# Redesigning a nanobody against ribosomal protein uL22

The target was the bacterial large ribosomal subunit protein uL22.

Target sequence: MEAKAVAKHVRISARKARLVANEVRGYGYQEAMDILKFTNKKASDMIIDLLNSAVSNAIQVNENVNPQDLFISKIYVDDGPIMKRYRPRARGRASRIRKRLSHITLVLSDKAKETEGK

Starting nanobody, numbered sequentially along the chain: EVQLQASGGGFVQPGGSLRLSCAASGYTGDLLQYGWFRQAPGKEREFVSAIRVRPLPKTYYADSVKGRFTISRDNSKNTVYLQMNSLRAEDTATYYCAPRRIATRNFRAEWFDYWGQGTQVTVSS

A model of the two together, with the target as the first chain:
Amino acid sequence: MEAKAVAKHVRISARKARLVANEVRGYGYQEAMDILKFTNKKASDMIIDLLNSAVSNAIQVNENVNPQDLFISKIYVDDGPIMKRYRPRARGRASRIRKRLSHITLVLSDKAKETEGK
Amino acid sequence: EVQLQASGGGFVQPGGSLRLSCAASGYTGDLLQYGWFRQAPGKEREFVSAIRVRPLPKTYYADSVKGRFTISRDNSKNTVYLQMNSLRAEDTATYYCAPRRIATRNFRAEWFDYWGQGTQVTVSS
Repeated sequence: MEAKAVAKHVRISARKARLVANEVRGYGYQEAMDILKFTNKKASDMIIDLLNSAVSNAIQVNENVNPQDLFISKIYVDDGPIMKRYRPRARGRASRIRKRLSHITLVLSDKAKETEGK
Repeated sequence: EVQLQASGGGFVQPGGSLRLSCAASGYTGDLLQYGWFRQAPGKEREFVSAIRVRPLPKTYYADSVKGRFTISRDNSKNTVYLQMNSLRAEDTATYYCAPRRIATRNFRAEWFDYWGQGTQVTVSS
């Protein structure tokens, strides 16, 4: 079985989010939680919330699922929209700053081996 | 193509020691865990030991070998070792190494990606 959770419009750049996402891909639920709590970054907290959501979704689909058999089979980050902001600088001038948003997708699976692609 | 080479087996007397090694190549993507399994004739493959590669190495042992066997990894050579001390007749088996691309606490054999040729360990009383 698979369970998915998505966080849209997360206020972090895709590059920063991918650094943390790449650290937990392929890890079991408990192992990933240990890694994320140790990492202590903004993206870590975001991915912890996402992981817990995916586990809740898995239990909703099948209440008999054992969380210890779940692992992160997929996690990826897409670029979201860019928020544009203006900051006053010198008299009569303003500078434009760009705030990047991201979408993070996490998939849990209880199948240890990927089925052959046909 | 995936290549697994388990080596270091042999014939040893009870109480003796052997050191097995396993080199893996040809894998695409990161290998996150390595496991050692063994299979005696007429029995199913059983878990012996595992090591998680990152973020911090962690080792796991079956109760039957705890305190006698030590798993380790050479980061520079991508090689995993199993030091087997205080060997007993019941340790006689073909020993297999099995890497995988996931890192969990589930050590059932079906959770490992690929198996190579094993190496025979024979402990004769």

Every structure and binding outcome here was predicted by computation, and none was measured.

1. The first candidate changed the nanobody's Leu32 to Trp in CDR1, Arg52 to Lys and Arg54 to Tyr in CDR2, and Arg105 to Asn in CDR3. Its predicted affinity, compared with that of the starting design, was far lower. Originally, Leu32 lay against target Gly26 and Tyr27, and Arg52 also touched that tyrosine. Arg54 made a backbone hydrogen bond with target Tyr27 and a salt bridge with Glu23, while Arg105 paired with target Glu31 and Asp34. The variant could not be placed reliably, leaving no new contacts to explain the drop, and the starting sequence remained the working design.

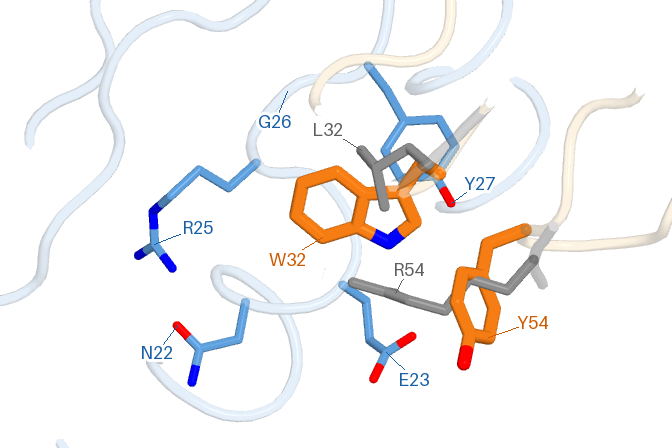
Leu32 to Trp and Arg54 to Tyr are overlaid on the earlier pose near target Glu23, Gly26 and Tyr27, with old side chains gray, new ones orange and target residues blue. Only one of the repeated predictions is pictured each time, with dashes for its possible hydrogen bonds; some don't hold up in repeat predictions, and the text doesn't count them.

2. The next candidate altered CDR3 with Arg101 to Tyr, Ile102 to Met, Thr104 to Val and Asp113 to Gln. This variant was predicted to bind the target much worse. In the working design, Ile102 and Thr104 both rested on target Phe71, whereas Arg101 and Asp113 only grazed the target. Disturbed packing around that aromatic ring is a plausible cause, but no dependable model of the complex emerged to confirm it.

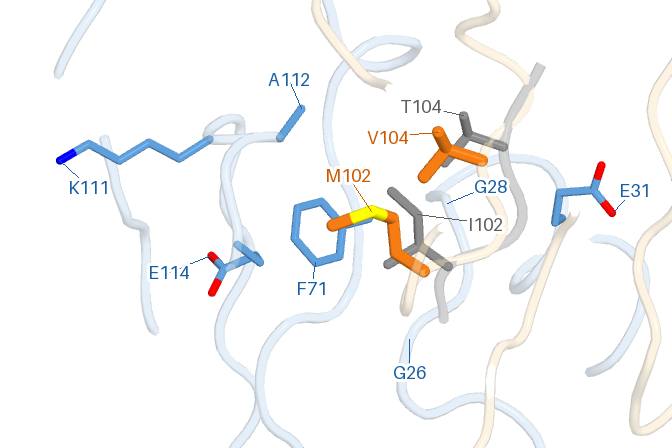
Ile102 to Met and Thr104 to Val are shown with target Gly26, Gly28, Phe71 and Ala112.

3. Introducing Pro55 to Thr in CDR2, with Arg101 to Asp, Ile102 to Glu and Arg105 to Phe in CDR3, gave a steep decline in predicted binding. Pro55 had sat against target Tyr27 and Ile35, and Ile102 against target Gly26, Phe71 and Ala112. The new contacts were uncertain. Removing two positive charges and adding two negative ones may have suited this site poorly, given its acidic residues and the cost of burying glutamate against a nonpolar patch.

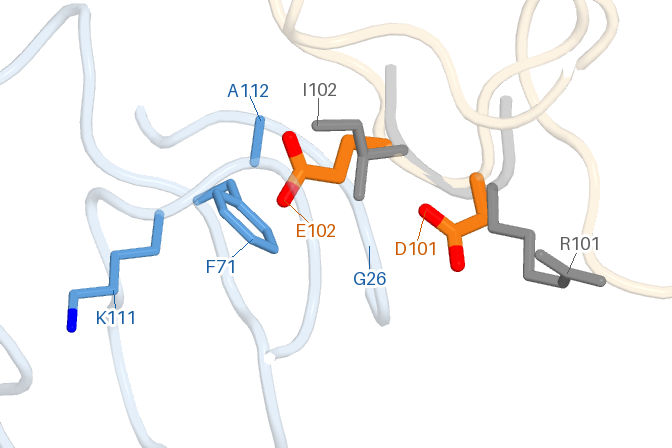
Ile102 to Glu and Arg101 to Asp are superimposed on the earlier pose beside target Gly26, Phe71 and Ala112.

4. Changing the binder's Leu32 to Ile and Asp113 to Ser lowered predicted binding. Leu32 had covered target Gly26 and Tyr27, while Asp113 had only brushed target Lys113. Isoleucine branches closer to the backbone than leucine and may have fitted that target loop less easily. With two substitutions and no trustworthy placement, however, the cause stayed open.

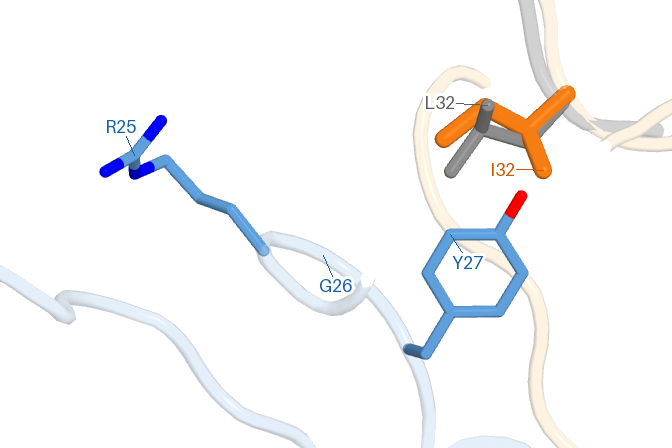
Leu32 to Ile is shown beside target Arg25, Gly26 and Tyr27.

5. This candidate combined Leu32 to Lys in CDR1 with Arg52 to Met in CDR2. Its computed affinity was higher than that of the working design. Lys32 kept the contacts with target Gly26 and Tyr27, presumably through the hydrocarbon part of its side chain. Met52 still touched target Tyr27 and also reached Glu31, although the binder's Trp111 lost contact with target Phe71. A flexible, uncharged methionine may have settled better against the tyrosine, but neither substitution was tested alone. Both were carried forward.

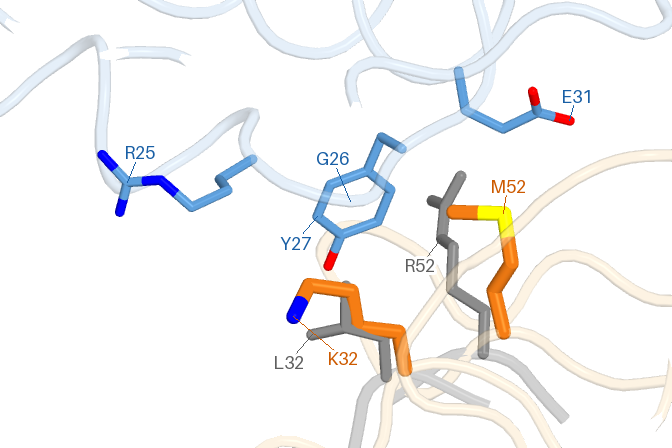
Leu32 to Lys and Arg52 to Met appear with target Gly26, Tyr27 and Glu31.

6. The Arg105 to Ser variant, a single substitution in CDR3, was predicted to bind the target far better. Arginine had leaned on target Gln30 and formed a salt bridge with Glu31. Serine instead made hydrogen bonds to that glutamate, including through the backbone. Elsewhere in the binder, Lys58 gained a salt bridge to target Glu31, Leu56 reached target Asp34, and Trp111 returned to target Phe71. The smaller residue probably let the surrounding loops seat more closely, which would explain how giving up a salt bridge could pay. This became the working design.

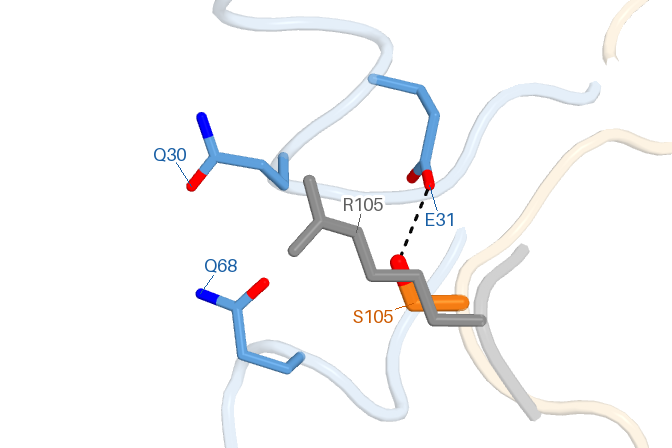
Arg105 to Ser is shown with target Gln30, Glu31 and Gln68.

7. Changing the binder's Lys32 back to Leu, along with Leu56 to Trp, Ile102 to Leu and Ser105 to Gly, brought an improvement in modelled binding. Leu32 and Leu102 touched the same target residues as their predecessors. So did Trp56 in CDR2, though its broad ring may have covered target Asp34, Ile35 and Phe38 more fully. Gly105 kept the backbone hydrogen bond to target Glu31 while giving up serine's additional bond, and binder Lys58 lost a salt bridge to target Asp34. The gain could not be assigned to any one substitution, and all four entered the working design.

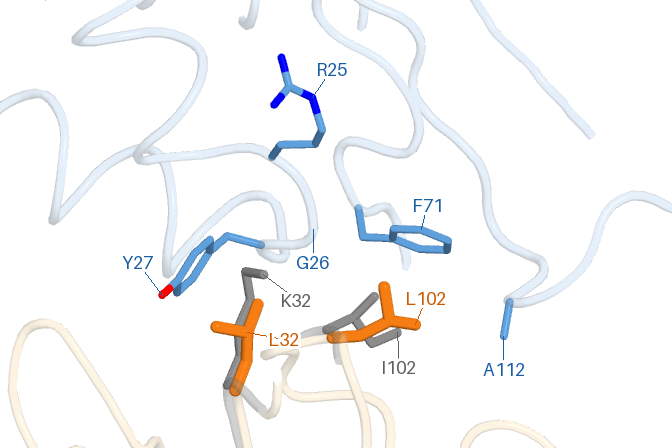
Ile102 to Leu and Lys32 to Leu are drawn with target Gly26, Tyr27, Phe71 and Ala112.

8. Introducing Leu102 to Gly alone in CDR3 sharply lowered predicted binding. Leucine had spanned target Gly26, Phe71 and Ala112, and without it the nanobody found no convincing position. Glycine has no side chain to fill that space and also makes a loop more flexible, so either effect could have contributed. Leucine stayed.

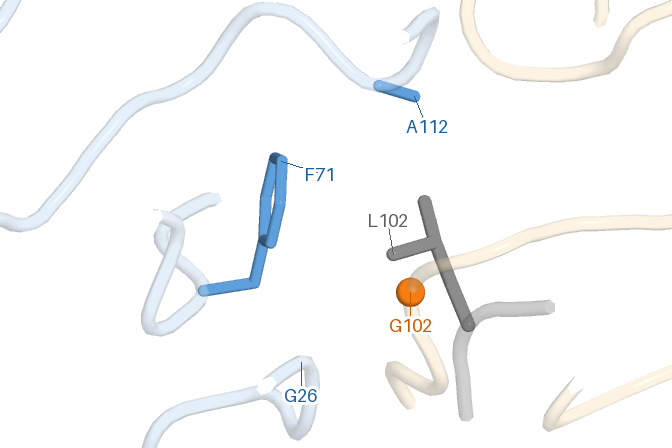
Leu102 to Gly is shown against target Gly26, Phe71 and Ala112.

9. With Leu102 to Ile at the same binder position, expected affinity was about the same as that of the working design. Isoleucine met target Gly26, Phe71 and Ala112 just as leucine had. The patch seemed to need nonpolar bulk while accepting either branching pattern, which also suggested that the seventh candidate owed its gain to its other substitutions. The working design kept Leu102.

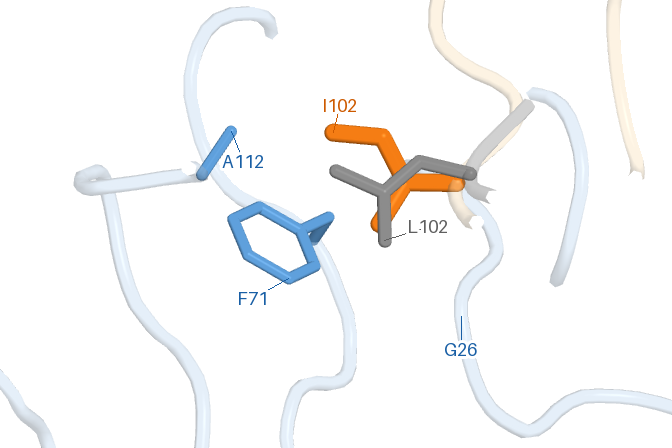
Leu102 to Ile is shown against target Gly26, Phe71 and Ala112.

10. The Ala103 to Tyr variant, also in CDR3, was predicted to bind much worse. Alanine had nestled against target Tyr27 while its backbone hydrogen bonded to the backbones of target Gly26 and Gly28. Such pairing holds two chains close together, probably leaving too little room for a tyrosine ring. No reliable bound arrangement was found, and alanine was retained.

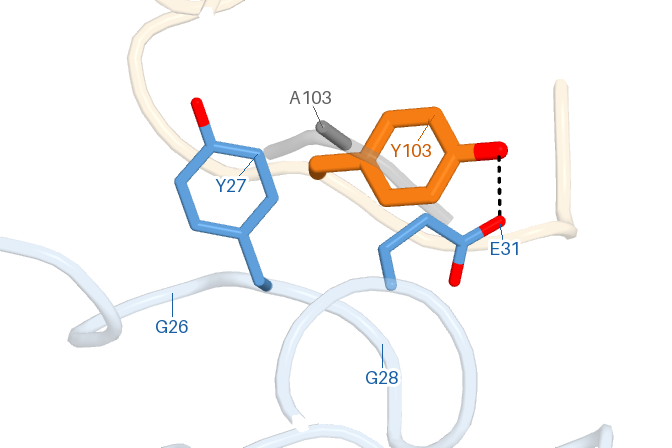
Ala103 to Tyr appears beside target Gly26, Tyr27, Gly28 and Glu31.

11. Combining Arg54 to Lys and Pro55 to Gly in CDR2 with Thr104 to Trp and Arg108 to Gln in CDR3 produced a large decline in computed binding. Arg54 and Pro55 had both engaged target Tyr27, Thr104 had fitted against target Gly28 and Phe71, and Arg108 had scarcely reached target Asp110. Glycine may have loosened CDR2, or tryptophan may have crowded the target surface. The modelled complex was too uncertain to distinguish these possibilities.

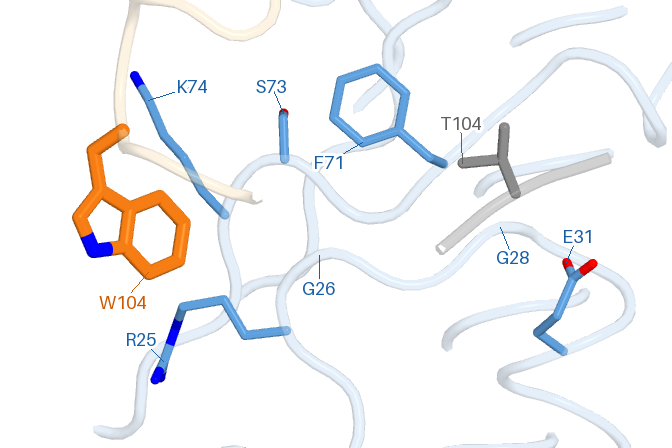
Thr104 to Trp is overlaid on the earlier pose near target Gly26, Gly28, Glu31 and Phe71.

12. Introducing Leu32 to Thr in CDR1 and Trp111 to Tyr in CDR3 greatly reduced predicted binding. Trp111 had stretched across target Phe71, Asp110, Lys111 and Ala112, while Leu32 had rested on target Gly26 and Tyr27. Both replacements were smaller and more polar, so packing may have thinned in both places, though the variant gave no credible structure in which to check.

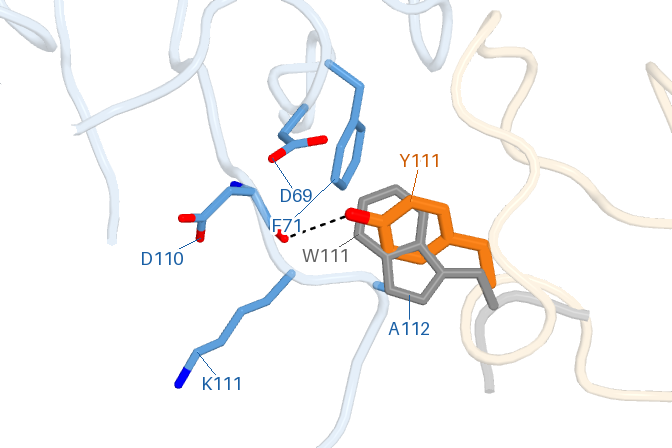
Trp111 to Tyr is drawn with target Asp69, Phe71, Asp110, Lys111 and Ala112.

13. This candidate changed the binder's Leu32 to Val and Arg54 to Tyr. Its modelled affinity was far below that of the working design. Both original residues had contacted target Tyr27, and where their replacements sat could not be established. Valine, like isoleucine and threonine before it, branches next to the backbone, hinting that this shape was a poor fit at position 32. Each of those came with another substitution, however, and Tyr54 could equally have been responsible here.

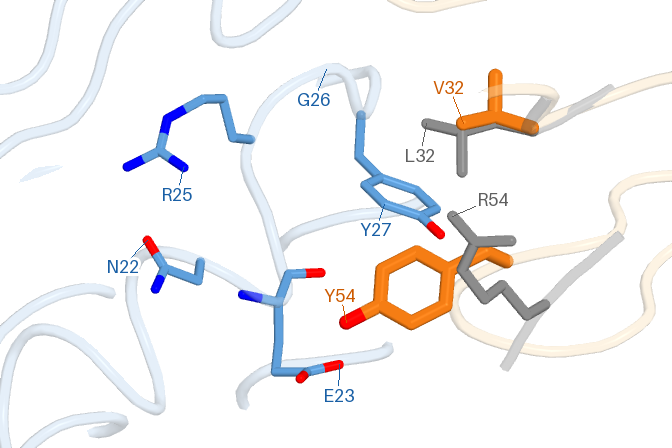
Arg54 to Tyr and Leu32 to Val are laid over the earlier pose beside target Glu23, Gly26 and Tyr27.

14. The nanobody carrying Leu32 to Met, Arg54 to Lys, Pro55 to Ile and Arg101 to Lys was predicted to bind far worse. Met32 preserved the packing against target Gly26 and Tyr27, but Lys54 and Ile55 only skimmed that tyrosine. Position 54 lost its backbone hydrogen bond, position 55 its contact with target Ile35, and Lys58 its salt bridge to target Glu31. In exchange, Lys101 touched target Glu114 and Arg108 paired with target Asp69. These additions apparently could not make up for the loosened CDR2 contacts.

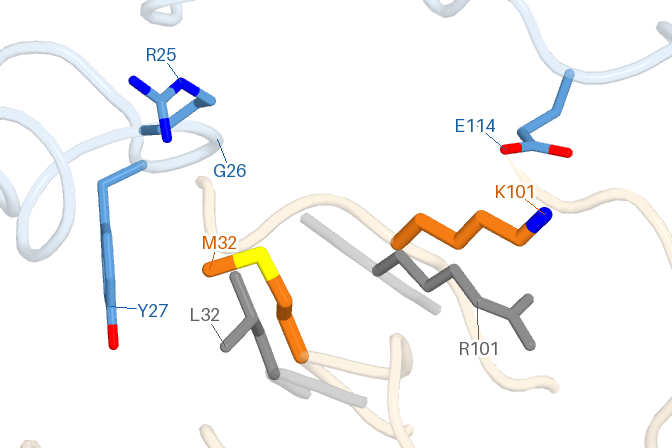
Leu32 to Met and Arg101 to Lys are shown with target Gly26, Tyr27 and Glu114.

15. Pairing Met52 to Ile in CDR2 with Leu102 to Gly in CDR3 led to a severe fall in predicted binding. Met52 had lain against target Tyr27 and Glu31, and Leu102 against the patch around target Phe71, but the variant's own contacts were unresolved. Gly102 had already caused a large drop by itself, so this result said little about Ile52.

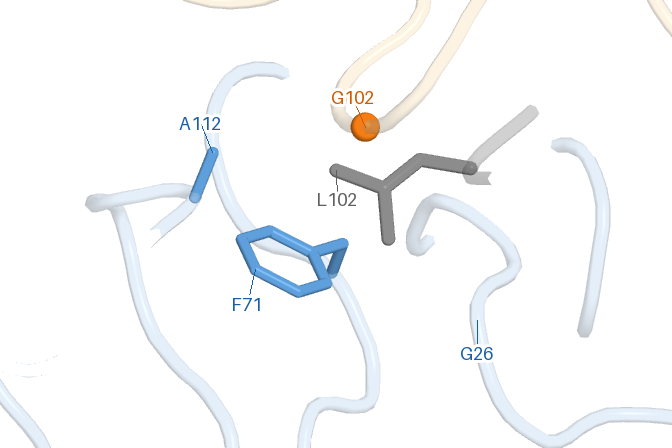
Leu102 to Gly is superimposed on the earlier pose near target Gly26, Phe71 and Ala112.

The best design overall was the seventh candidate, which had a confidently modelled interface and was predicted to bind far better than the starting nanobody. It carried Arg52 to Met, Leu56 to Trp, Ile102 to Leu and Arg105 to Gly, with position 32 back at its original leucine.

Final sequence: EVQLQASGGGFVQPGGSLRLSCAASGYTGDLLQYGWFRQAPGKEREFVSAIMVRPWPKTYYADSVKGRFTISRDNSKNTVYLQMNSLRAEDTATYYCAPRRLATGNFRAEWFDYWGQGTQVTVSS

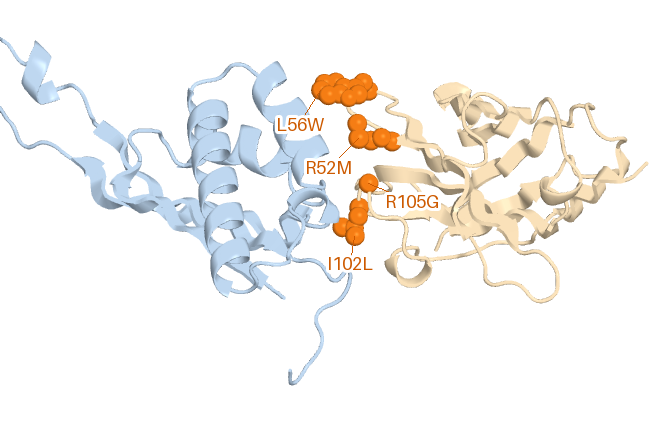
The whole final complex is shown with the target pale blue, the binder pale orange and the side chains that differ from the start as orange spheres.

Against this target, the predictions favor a binder that fits closely around the loop from Gly26 to Gly28 and covers nearby Phe71. The clearest evidence concerns the binder's CDR3: a small alanine at 103 for backbone pairing, leucine or isoleucine at 102 for nonpolar packing, and serine or glycine at 105 for a backbone hydrogen bond to target Glu31. Single substitutions argue against glycine at 102, tyrosine at 103 and arginine at 105.

The remaining preferences are less certain because they rest on contacts and grouped substitutions. The models favor surrounding target Tyr27 with the binder's Leu32, Met52, Arg54 and Pro55, and meeting target Glu31 with a salt bridge from Lys58 and a hydrogen bond from framework Tyr60. They place a compact threonine at binder position 104, a broad tryptophan at 56 against the target helix bearing Ile35 and Phe38, and another at 111 beside target Phe71. They also suggest caution about residues that branch near the backbone at binder position 32, and about replacing Arg54 or Pro55.